The target is the transcriptional activatory protein AadR: MFKVAEKDPSVAAAVIKFLCRDNGFIVEKLRRYANKHAEARIAAFLVEFYEMHLRIGRPETTLHLPFSREEIASYLDLKIETVSRSFKSLEQQNLITLHRVRTVTLNSYLGLKGFS

The starting minibinder is: SERRRRARRRARRIFESMVREIRERGSVSEESIREAAREIVRELAEELSPAEARLLELLIIIYLHILAQ

Co-folded model of the target and the binder:
């Protein structure tokens, strides 16, 4: 039995509306996202990941990505070398700091958001 | 169309089942999250290009991963 669903069924509905919404908003966002150049796709990916943390009250700007570079490349329809170059380019612009494997700090959320 | 509406209802049900499992168990494997995301996207494939399907799959994995935190 779902305590959250019973007491707050609108939470589940809101997440599904966001993810699988019937209107054109989410589909149109995905289409525009898919047409962005590589740097913009990586920036949008990082922004989306961070914004999701914000929604659950986790504002820490150092993010631990549960994805390998290969997975990111596959999902964003990029070659792995292009993903690596895009992360480096964002770092060279001081928008992010790359740490050890799969850890990134967003130095400028607004800069990343405006990038796309 | 009714076919698209049925597909969206099935996708919603898969998503709701995974959210329920996360809430009840406190955690789920990353493999389970990825499988649920693939099933949801498979149901919605008629509405999306292959590239859009992969991107939607990524976004669903992100949301489920964070909910499982």
């Amino acid at each position: 039995m779902f305590k959250v669903a019973e007491k707050d069924p609108s939470v589940a509905a809101a997440v599904i509306k966001f993810l699988c919404r019937d209107n054109g908003f989410i589909v149109e966002k995905l289409r525009r996202y898919a047409n962005k150049h590589a740097e913009a796709r990586i920036a949008a990916f990082l922004v989306e990941f961070y914004e999701m943390h914000l929604r659950i009250g986790r504002p820490e700007t150092t993010l631990h990505l549960p994805f390998s570079r290969e997975e990111i490349a596959s999902y964003l329809d990029l070659k792995i070398e292009t993903v690596s170059r895009s992360f480096k380019s964002l770092e060279q612009q001081n928008l992010i700091t790359l740490h050890r494997v799969r850890t990134v700090t967003l130095n400028s959320y607004l800069g990343l958001k405006g990038f796309s | 169309s009714e076919r698209r509406r049925r597909a969206r209802r099935r996708a919603r049900r898969i998503f709701e089942s995974m959210v329920r499992e996360i809430r009840e168990r406190g955690s789920v494997s990353e493999e389970s999250i990825r499988e649920a995301a693939r099933e949801i996207v498979r149901e919605l494939a008629e509405e999306l290009s292959p590239a859009e399907a992969r991107l939607l799959e990524l976004l669903i994995i992100i949301y489920l991963h964070i909910l499982a935190q």

All structures here are generated by a model, and every effect on binding is predicted from them rather than measured.

## Variant 1: I62M

What happens when I62M puts methionine into the binder's third helix?

Prediction: The modelled interface improves greatly. Both side chains sit against target Phe45, Phe49, Met52 and Phe67, so the gain may come from flexible, unbranched methionine fitting this hydrophobic pocket better. Elsewhere, binder Arg8 and Gln69 gain hydrogen bonds. This variant becomes the parent sequence, on which further substitutions are made.

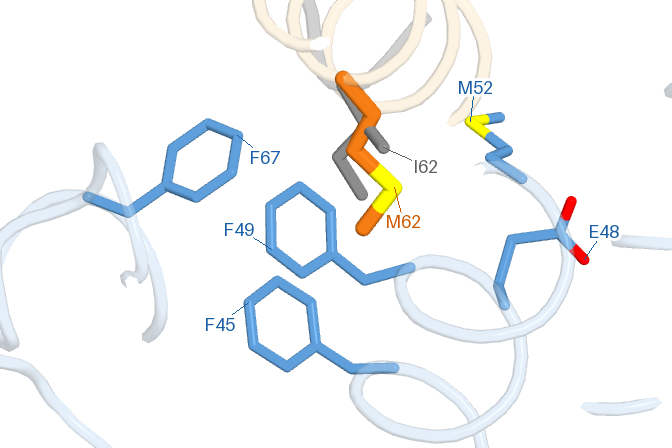
I62M, with the old side chain gray, the new one orange, and target residues including Phe45, Phe49, Met52 and Phe67 blue. These views use one predicted model apiece and draw its polar contacts as dashes; the text follows the consensus of the predictions, so the two can differ.

## Variant 2: I40W and L59V

How does the binder fare with I40W in helix 2 and L59V in helix 3?

Prediction: Computed binding goes down. Tryptophan rests on target Leu19, which isoleucine only grazes, while valine gives up leucine's contacts with target Glu48 and Met52 and meets Phe18. The binder shifts on the target, and either size change could be responsible. Neither is kept.

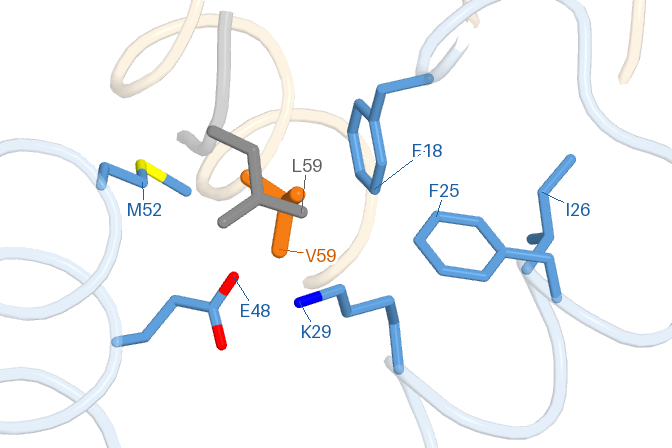
L59V beside target Phe18, Glu48 and Met52.

## Variant 3: E47I and I66D

What follows from E47I in a binder loop together with I66D in helix 3?

Prediction: The modelled interface deteriorates sharply. Binder position 47 stays at the fringe, near target Asn23. Binder Ile66, however, covers target Phe49, Met52, His53 and Ile56, and aspartate retains only Ile56. A short, charged side chain on this largely hydrophobic patch is the likelier cause. The parent sequence stands.

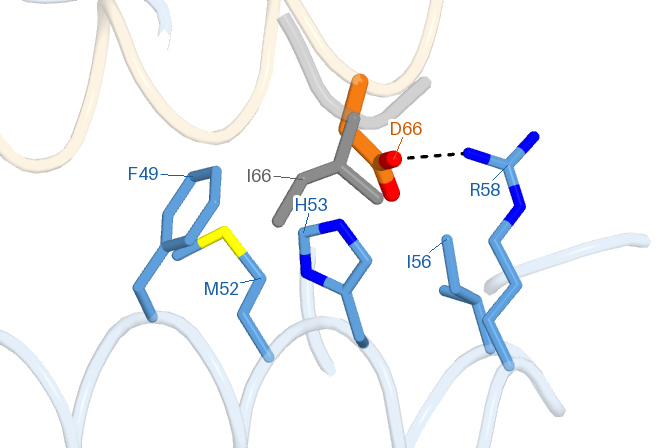
I66D with target Phe49, Met52, His53 and Ile56.

## Variant 4: E57L

Does E57L, trading an acid for a hydrophobic residue in helix 3, change binding?

Prediction: It is expected to reduce affinity. Binder Glu57 both lies against target Tyr75 and hydrogen-bonds to it. Leucine preserves the packing but cannot make that bond, which plausibly explains the loss. Binder Arg8 also loses its hydrogen bond to the backbone of target Arg21. Glutamate stays.

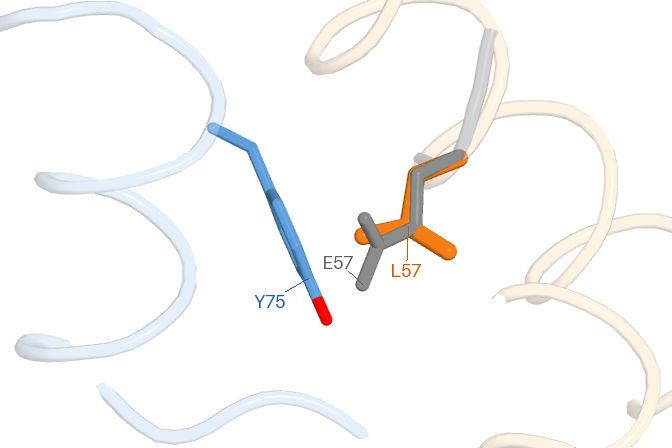
E57L next to target Tyr75.

## Variant 5: R34K and L58M

What do two conservative substitutions, R34K in helix 2 and L58M in helix 3, do together?

Prediction: Computed binding goes up. Lysine keeps arginine's hydrogen bond to the backbone of target Pro66 and its salt bridge with Glu71, though it sits near the like-charged target Arg102. Methionine keeps leucine's contacts with target Phe45, Phe67 and Tyr75 and adds Leu76. Fuller packing may be the reason, but neither substitution is tested alone. Both join I62M in the parent sequence.

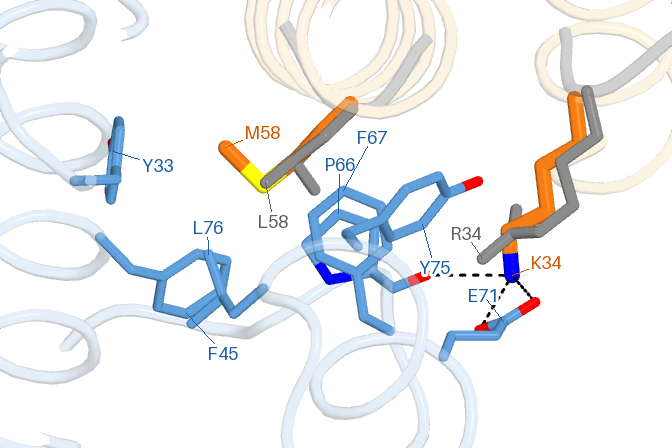
L58M and R34K among target Phe45, Pro66, Phe67, Glu71, Tyr75 and Leu76.

## Variant 6: L44M and L56R

What is the effect of L44M in helix 2 combined with L56R in helix 3?

Prediction: Computed binding holds about level. Binder position 44 loses only marginal contacts. Arginine leaves target Phe18, stays on Ile26, and hydrogen-bonds to Asn23 and the Leu19 backbone, so polar gains may offset lost packing. The pair is not carried forward.

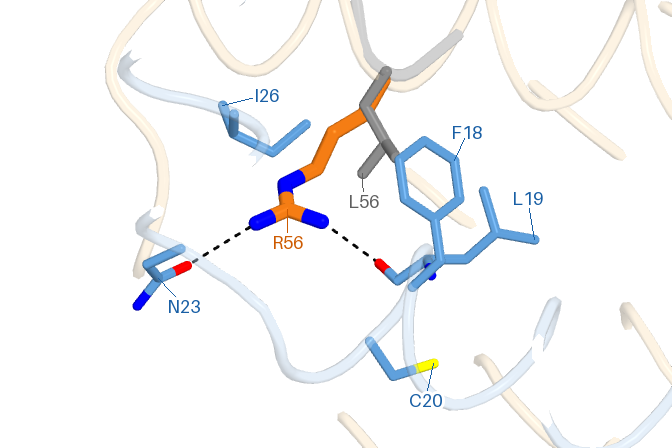
L56R near target Phe18, Leu19, Asn23 and Ile26.

## Variant 7: F15M

How does removing an aromatic ring from helix 1, through F15M, affect the interface?

Prediction: Little change in affinity is expected. Phenylalanine lies on target Val15 and Leu19, whereas methionine reaches Ala12 and Ile16 on the same target helix. One hydrophobic contact seems to stand in for another, and the parent sequence keeps Phe15.

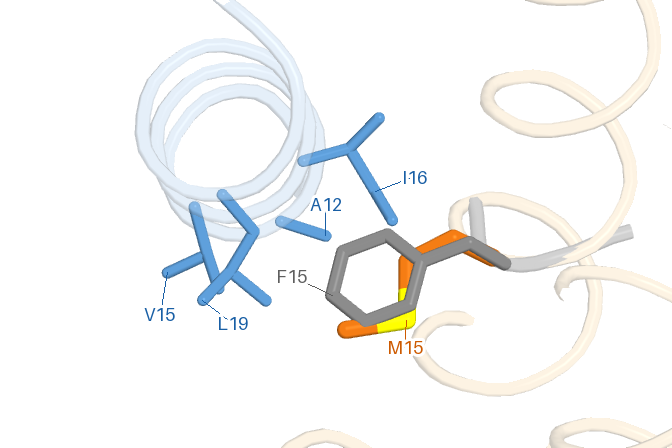
F15M against target Ala12, Val15, Ile16 and Leu19.

## Variant 8: E35R and L59I

What if a charge reversal in helix 2, E35R, accompanies L59I in helix 3?

Prediction: The modelled interface is about as good as before. Binder position 35 makes no lasting contact with either charge. Isoleucine keeps target Lys29 and Met52 and exchanges Glu48 for Phe25, apparently an even trade. Neither substitution is adopted.

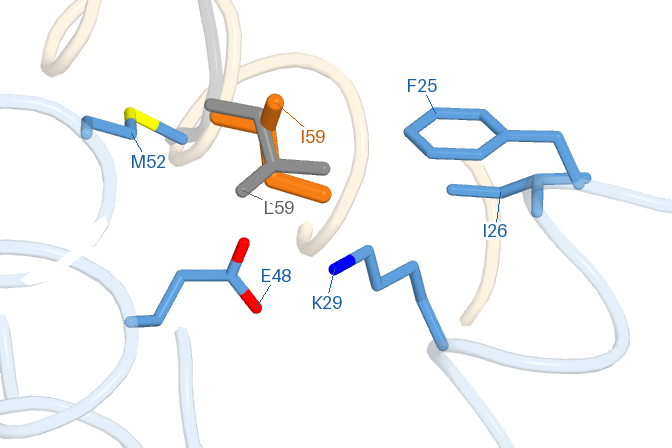
L59I with target Phe25, Lys29, Glu48 and Met52.

## Variant 9: A51M and L59T

How do A51M and L59T, both in helix 3, compare with the parent sequence?

Prediction: Computed binding barely moves. Methionine extends alanine's contact with target Leu30 to Tyr33. Threonine leaves target Glu48, touches Phe25, Lys29 and Met52, and hydrogen-bonds to Lys29. These new contacts bring no evident net benefit, and the parent sequence is unchanged.

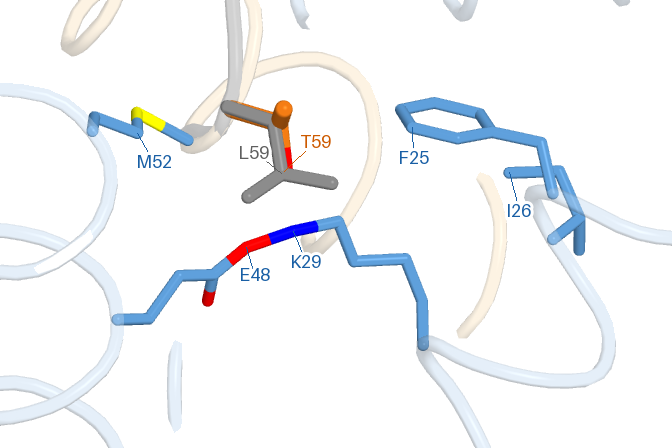
L59T beside target Phe25, Lys29 and Met52.

## Variant 10: E47Q and A51V

What comes of pairing E47Q in the loop with A51V in helix 3?

Prediction: Affinity is expected to stay much the same. Glutamine loses a faint contact with target Asn23, and valine only brushes target Leu30, on which alanine rests. Both binder positions appear peripheral, and both are left as they were.

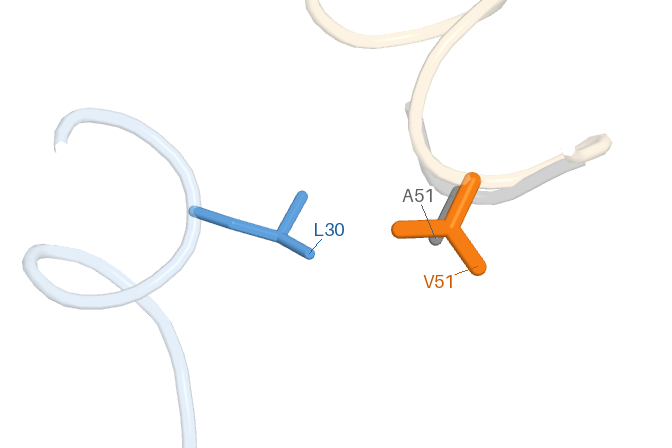
A51V next to target Leu30.

## Variant 11: I66V and L67I

Do I66V and L67I, near the end of helix 3, make a difference?

Prediction: Computed binding is essentially unchanged. Valine, although smaller, still covers target Phe49, Met52, His53 and Ile56, which suggests that it supplies enough hydrophobic surface. Binder position 67 loses just a glancing contact with target Val4. The parent sequence is retained.

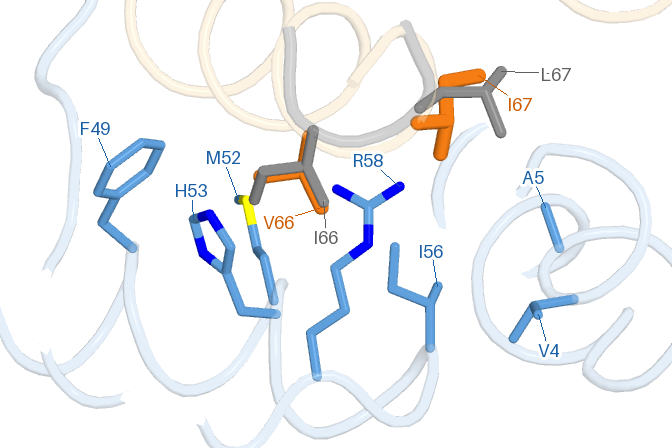
I66V and L67I with target Val4, Phe49, Met52, His53 and Ile56.

## Variant 12: M62H

What happens when M62H places histidine in helix 3?

Prediction: Computed binding goes down steeply. Histidine keeps target Phe49 and Met52 and hydrogen-bonds to the Phe49 backbone, but loses methionine's contacts with target Phe45 and Phe67. A rigid, polar ring probably fills this pocket poorly, at a cost the new bond cannot repay. Methionine stays.

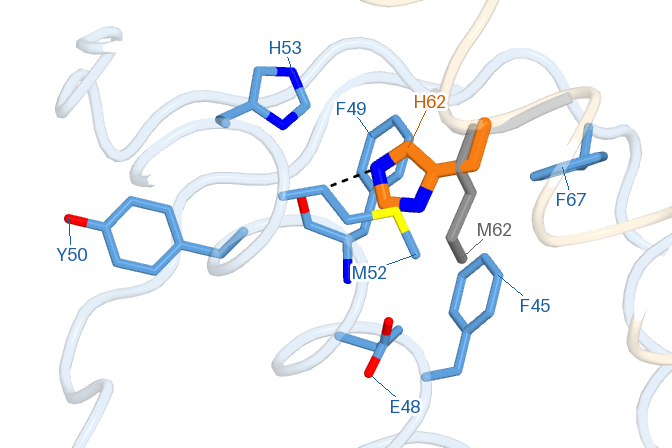
M62H among target Phe45, Phe49, Met52 and Phe67.

## Variant 13: I61Y and Y63R

How does the interface respond to I61Y and Y63R in helix 3?

Prediction: The pair is expected to reduce affinity greatly. Binder Tyr61 keeps isoleucine's contacts with target Pro66 and Phe67 and hydrogen-bonds to the Pro66 backbone, while binder Lys34 loses its bond there. Binder Arg63 abandons tyrosine's contacts with target Asp8, Val11 and Ala12, forming a salt bridge with target Asp22 and approaching the like-charged target Arg55. The binder also shifts position. Lost packing and repulsion could both contribute, but the two substitutions cannot be separated, and both are dropped.

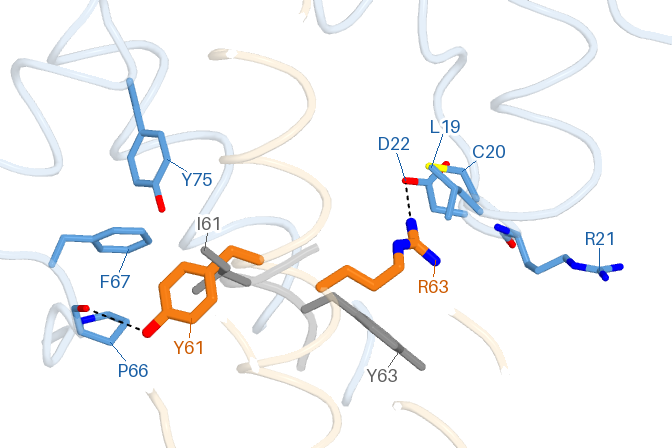
Y63R and I61Y with target Asp22, Pro66 and Phe67.

## Variant 14: A11F

What does a larger side chain in helix 1, from A11F, do?

Prediction: The modelled interface deteriorates. Alanine scarcely reaches target Leu19, while phenylalanine settles on both Val15 and Leu19. Binder Phe15 loses those same partners, so the new ring seems to displace an existing contact. Binder Arg4 gains hydrogen bonds, apparently without compensating. The parent sequence keeps Ala11.

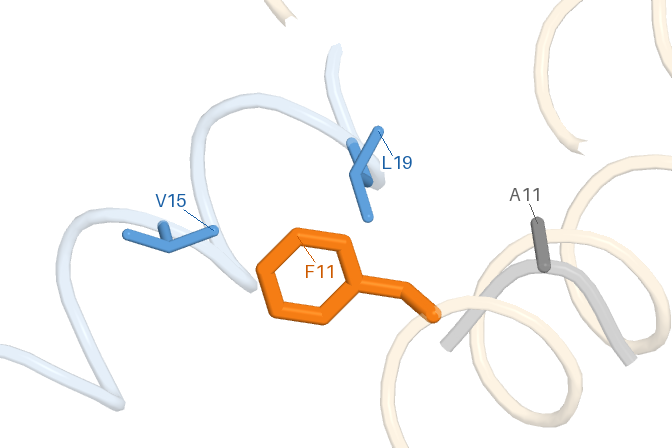
A11F near target Val15 and Leu19, with the old binder overlaid on the new pose.

## Variant 15: E52H and I66E

What results from E52H and I66E, at opposite ends of helix 3?

Prediction: Computed binding goes down. Histidine touches target Ile26 just as glutamate does. Binder Glu66 holds on to target Phe49, His53 and Ile56 but loses Met52. Charge again seems unwelcome on this patch, though the substitution at binder position 52 may share the blame. Neither is kept.

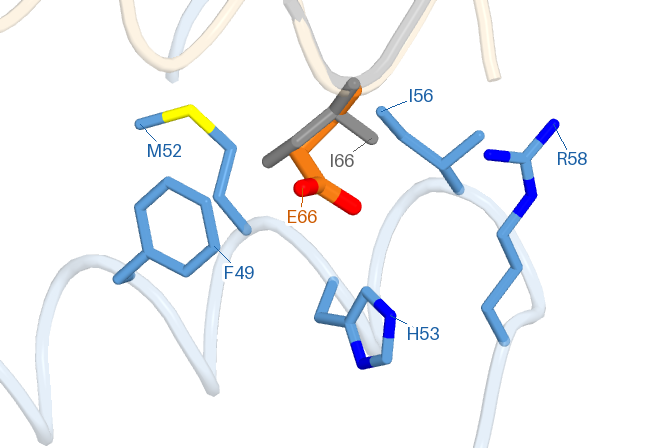
I66E beside target Phe49, Met52, His53 and Ile56.

## Variant 16: E52N

How does E52N, a shorter, neutral side chain in helix 3, fare alone?

Prediction: It is expected to reduce affinity. Both residues lie against target Ile26, and the only contact lost is between binder Arg8 and target Cys20. The contacts do not clearly explain this outcome. Glutamate remains in the parent sequence.

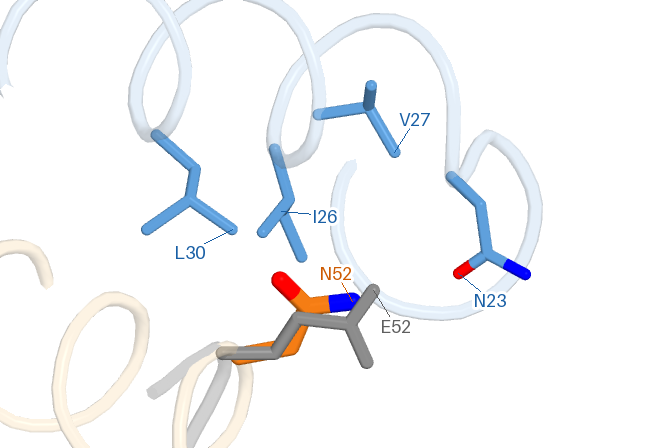
E52N with target Asn23, Ile26, Val27 and Leu30.

## Variant 17: E47L

Does E47L, making the binder loop more hydrophobic, matter on its own?

Prediction: Computed binding stays about level. Leucine, like glutamate, only skims target Asn23, so it probably has little to pack against. Binder Arg8 gains hydrogen bonds to target Asn23 and the Phe18 backbone, with no clear benefit. The substitution is not adopted.

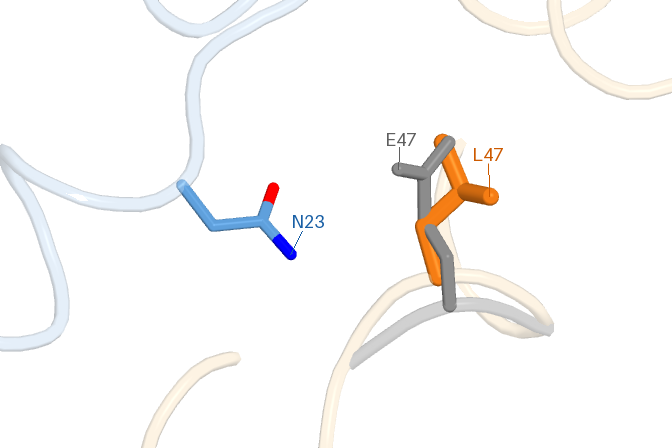
E47L near target Asn23.

## Variant 18: E47V and I66D

What happens when E47V in the loop is combined with I66D in helix 3?

Prediction: The modelled interface deteriorates severely. Valine remains marginal at target Asn23. Aspartate keeps target Met52, His53 and Ile56 and even hydrogen-bonds to His53, but loses Phe49. Since E47L alone is neutral and both I66D variants fare very poorly, aspartate is the probable cause. The parent sequence stands.

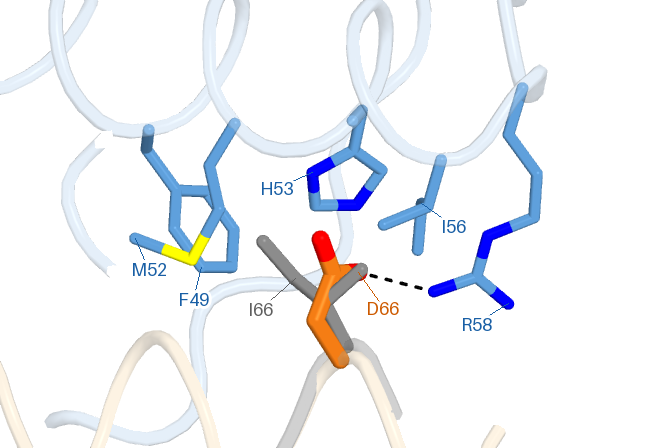
I66D among target Phe49, Met52, His53 and Ile56.

## What the predictions favor

The best design carries R34K, L58M and I62M, and its computed binding is far above that of the starting minibinder. Its sequence is: SERRRRARRRARRIFESMVREIRERGSVSEESIKEAAREIVRELAEELSPAEARLLEMLIIMYLHILAQ

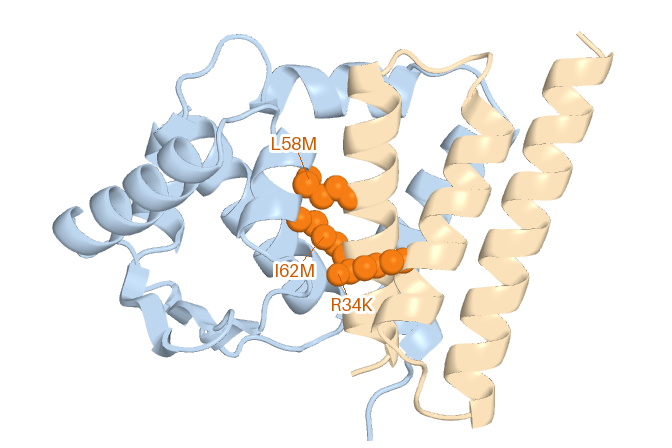
The final complex, with the target pale blue, the binder pale orange, and the side chains changed by R34K, L58M and I62M as orange spheres.

The binder's third helix carries most of this confidently modelled interface. The predictions favor methionine at binder position 62, against target Phe45, Phe49, Met52 and Phe67, and a hydrophobic isoleucine or valine at position 66. Binder Met58, on target Phe45, Phe67, Tyr75 and Leu76, is favored jointly with binder Lys34, which pairs with target Glu71.

Around this core, they favor keeping binder Glu57, which hydrogen-bonds to target Tyr75, and binder Glu52, for less obvious reasons. Binder Ile61 and Tyr63 are safest retained, although they are only changed together. Binder positions 15, 47 and 51 tolerate the alternatives tried, and position 59 accepts isoleucine or threonine in paired substitutions.

The predictions disfavor histidine at binder position 62, acidic residues at 66, a ring at 11 that competes with binder Phe15, and the combination of I40W with L59V. On this target's hydrophobic patch, an added hydrogen bond does not appear to make up for lost nonpolar packing.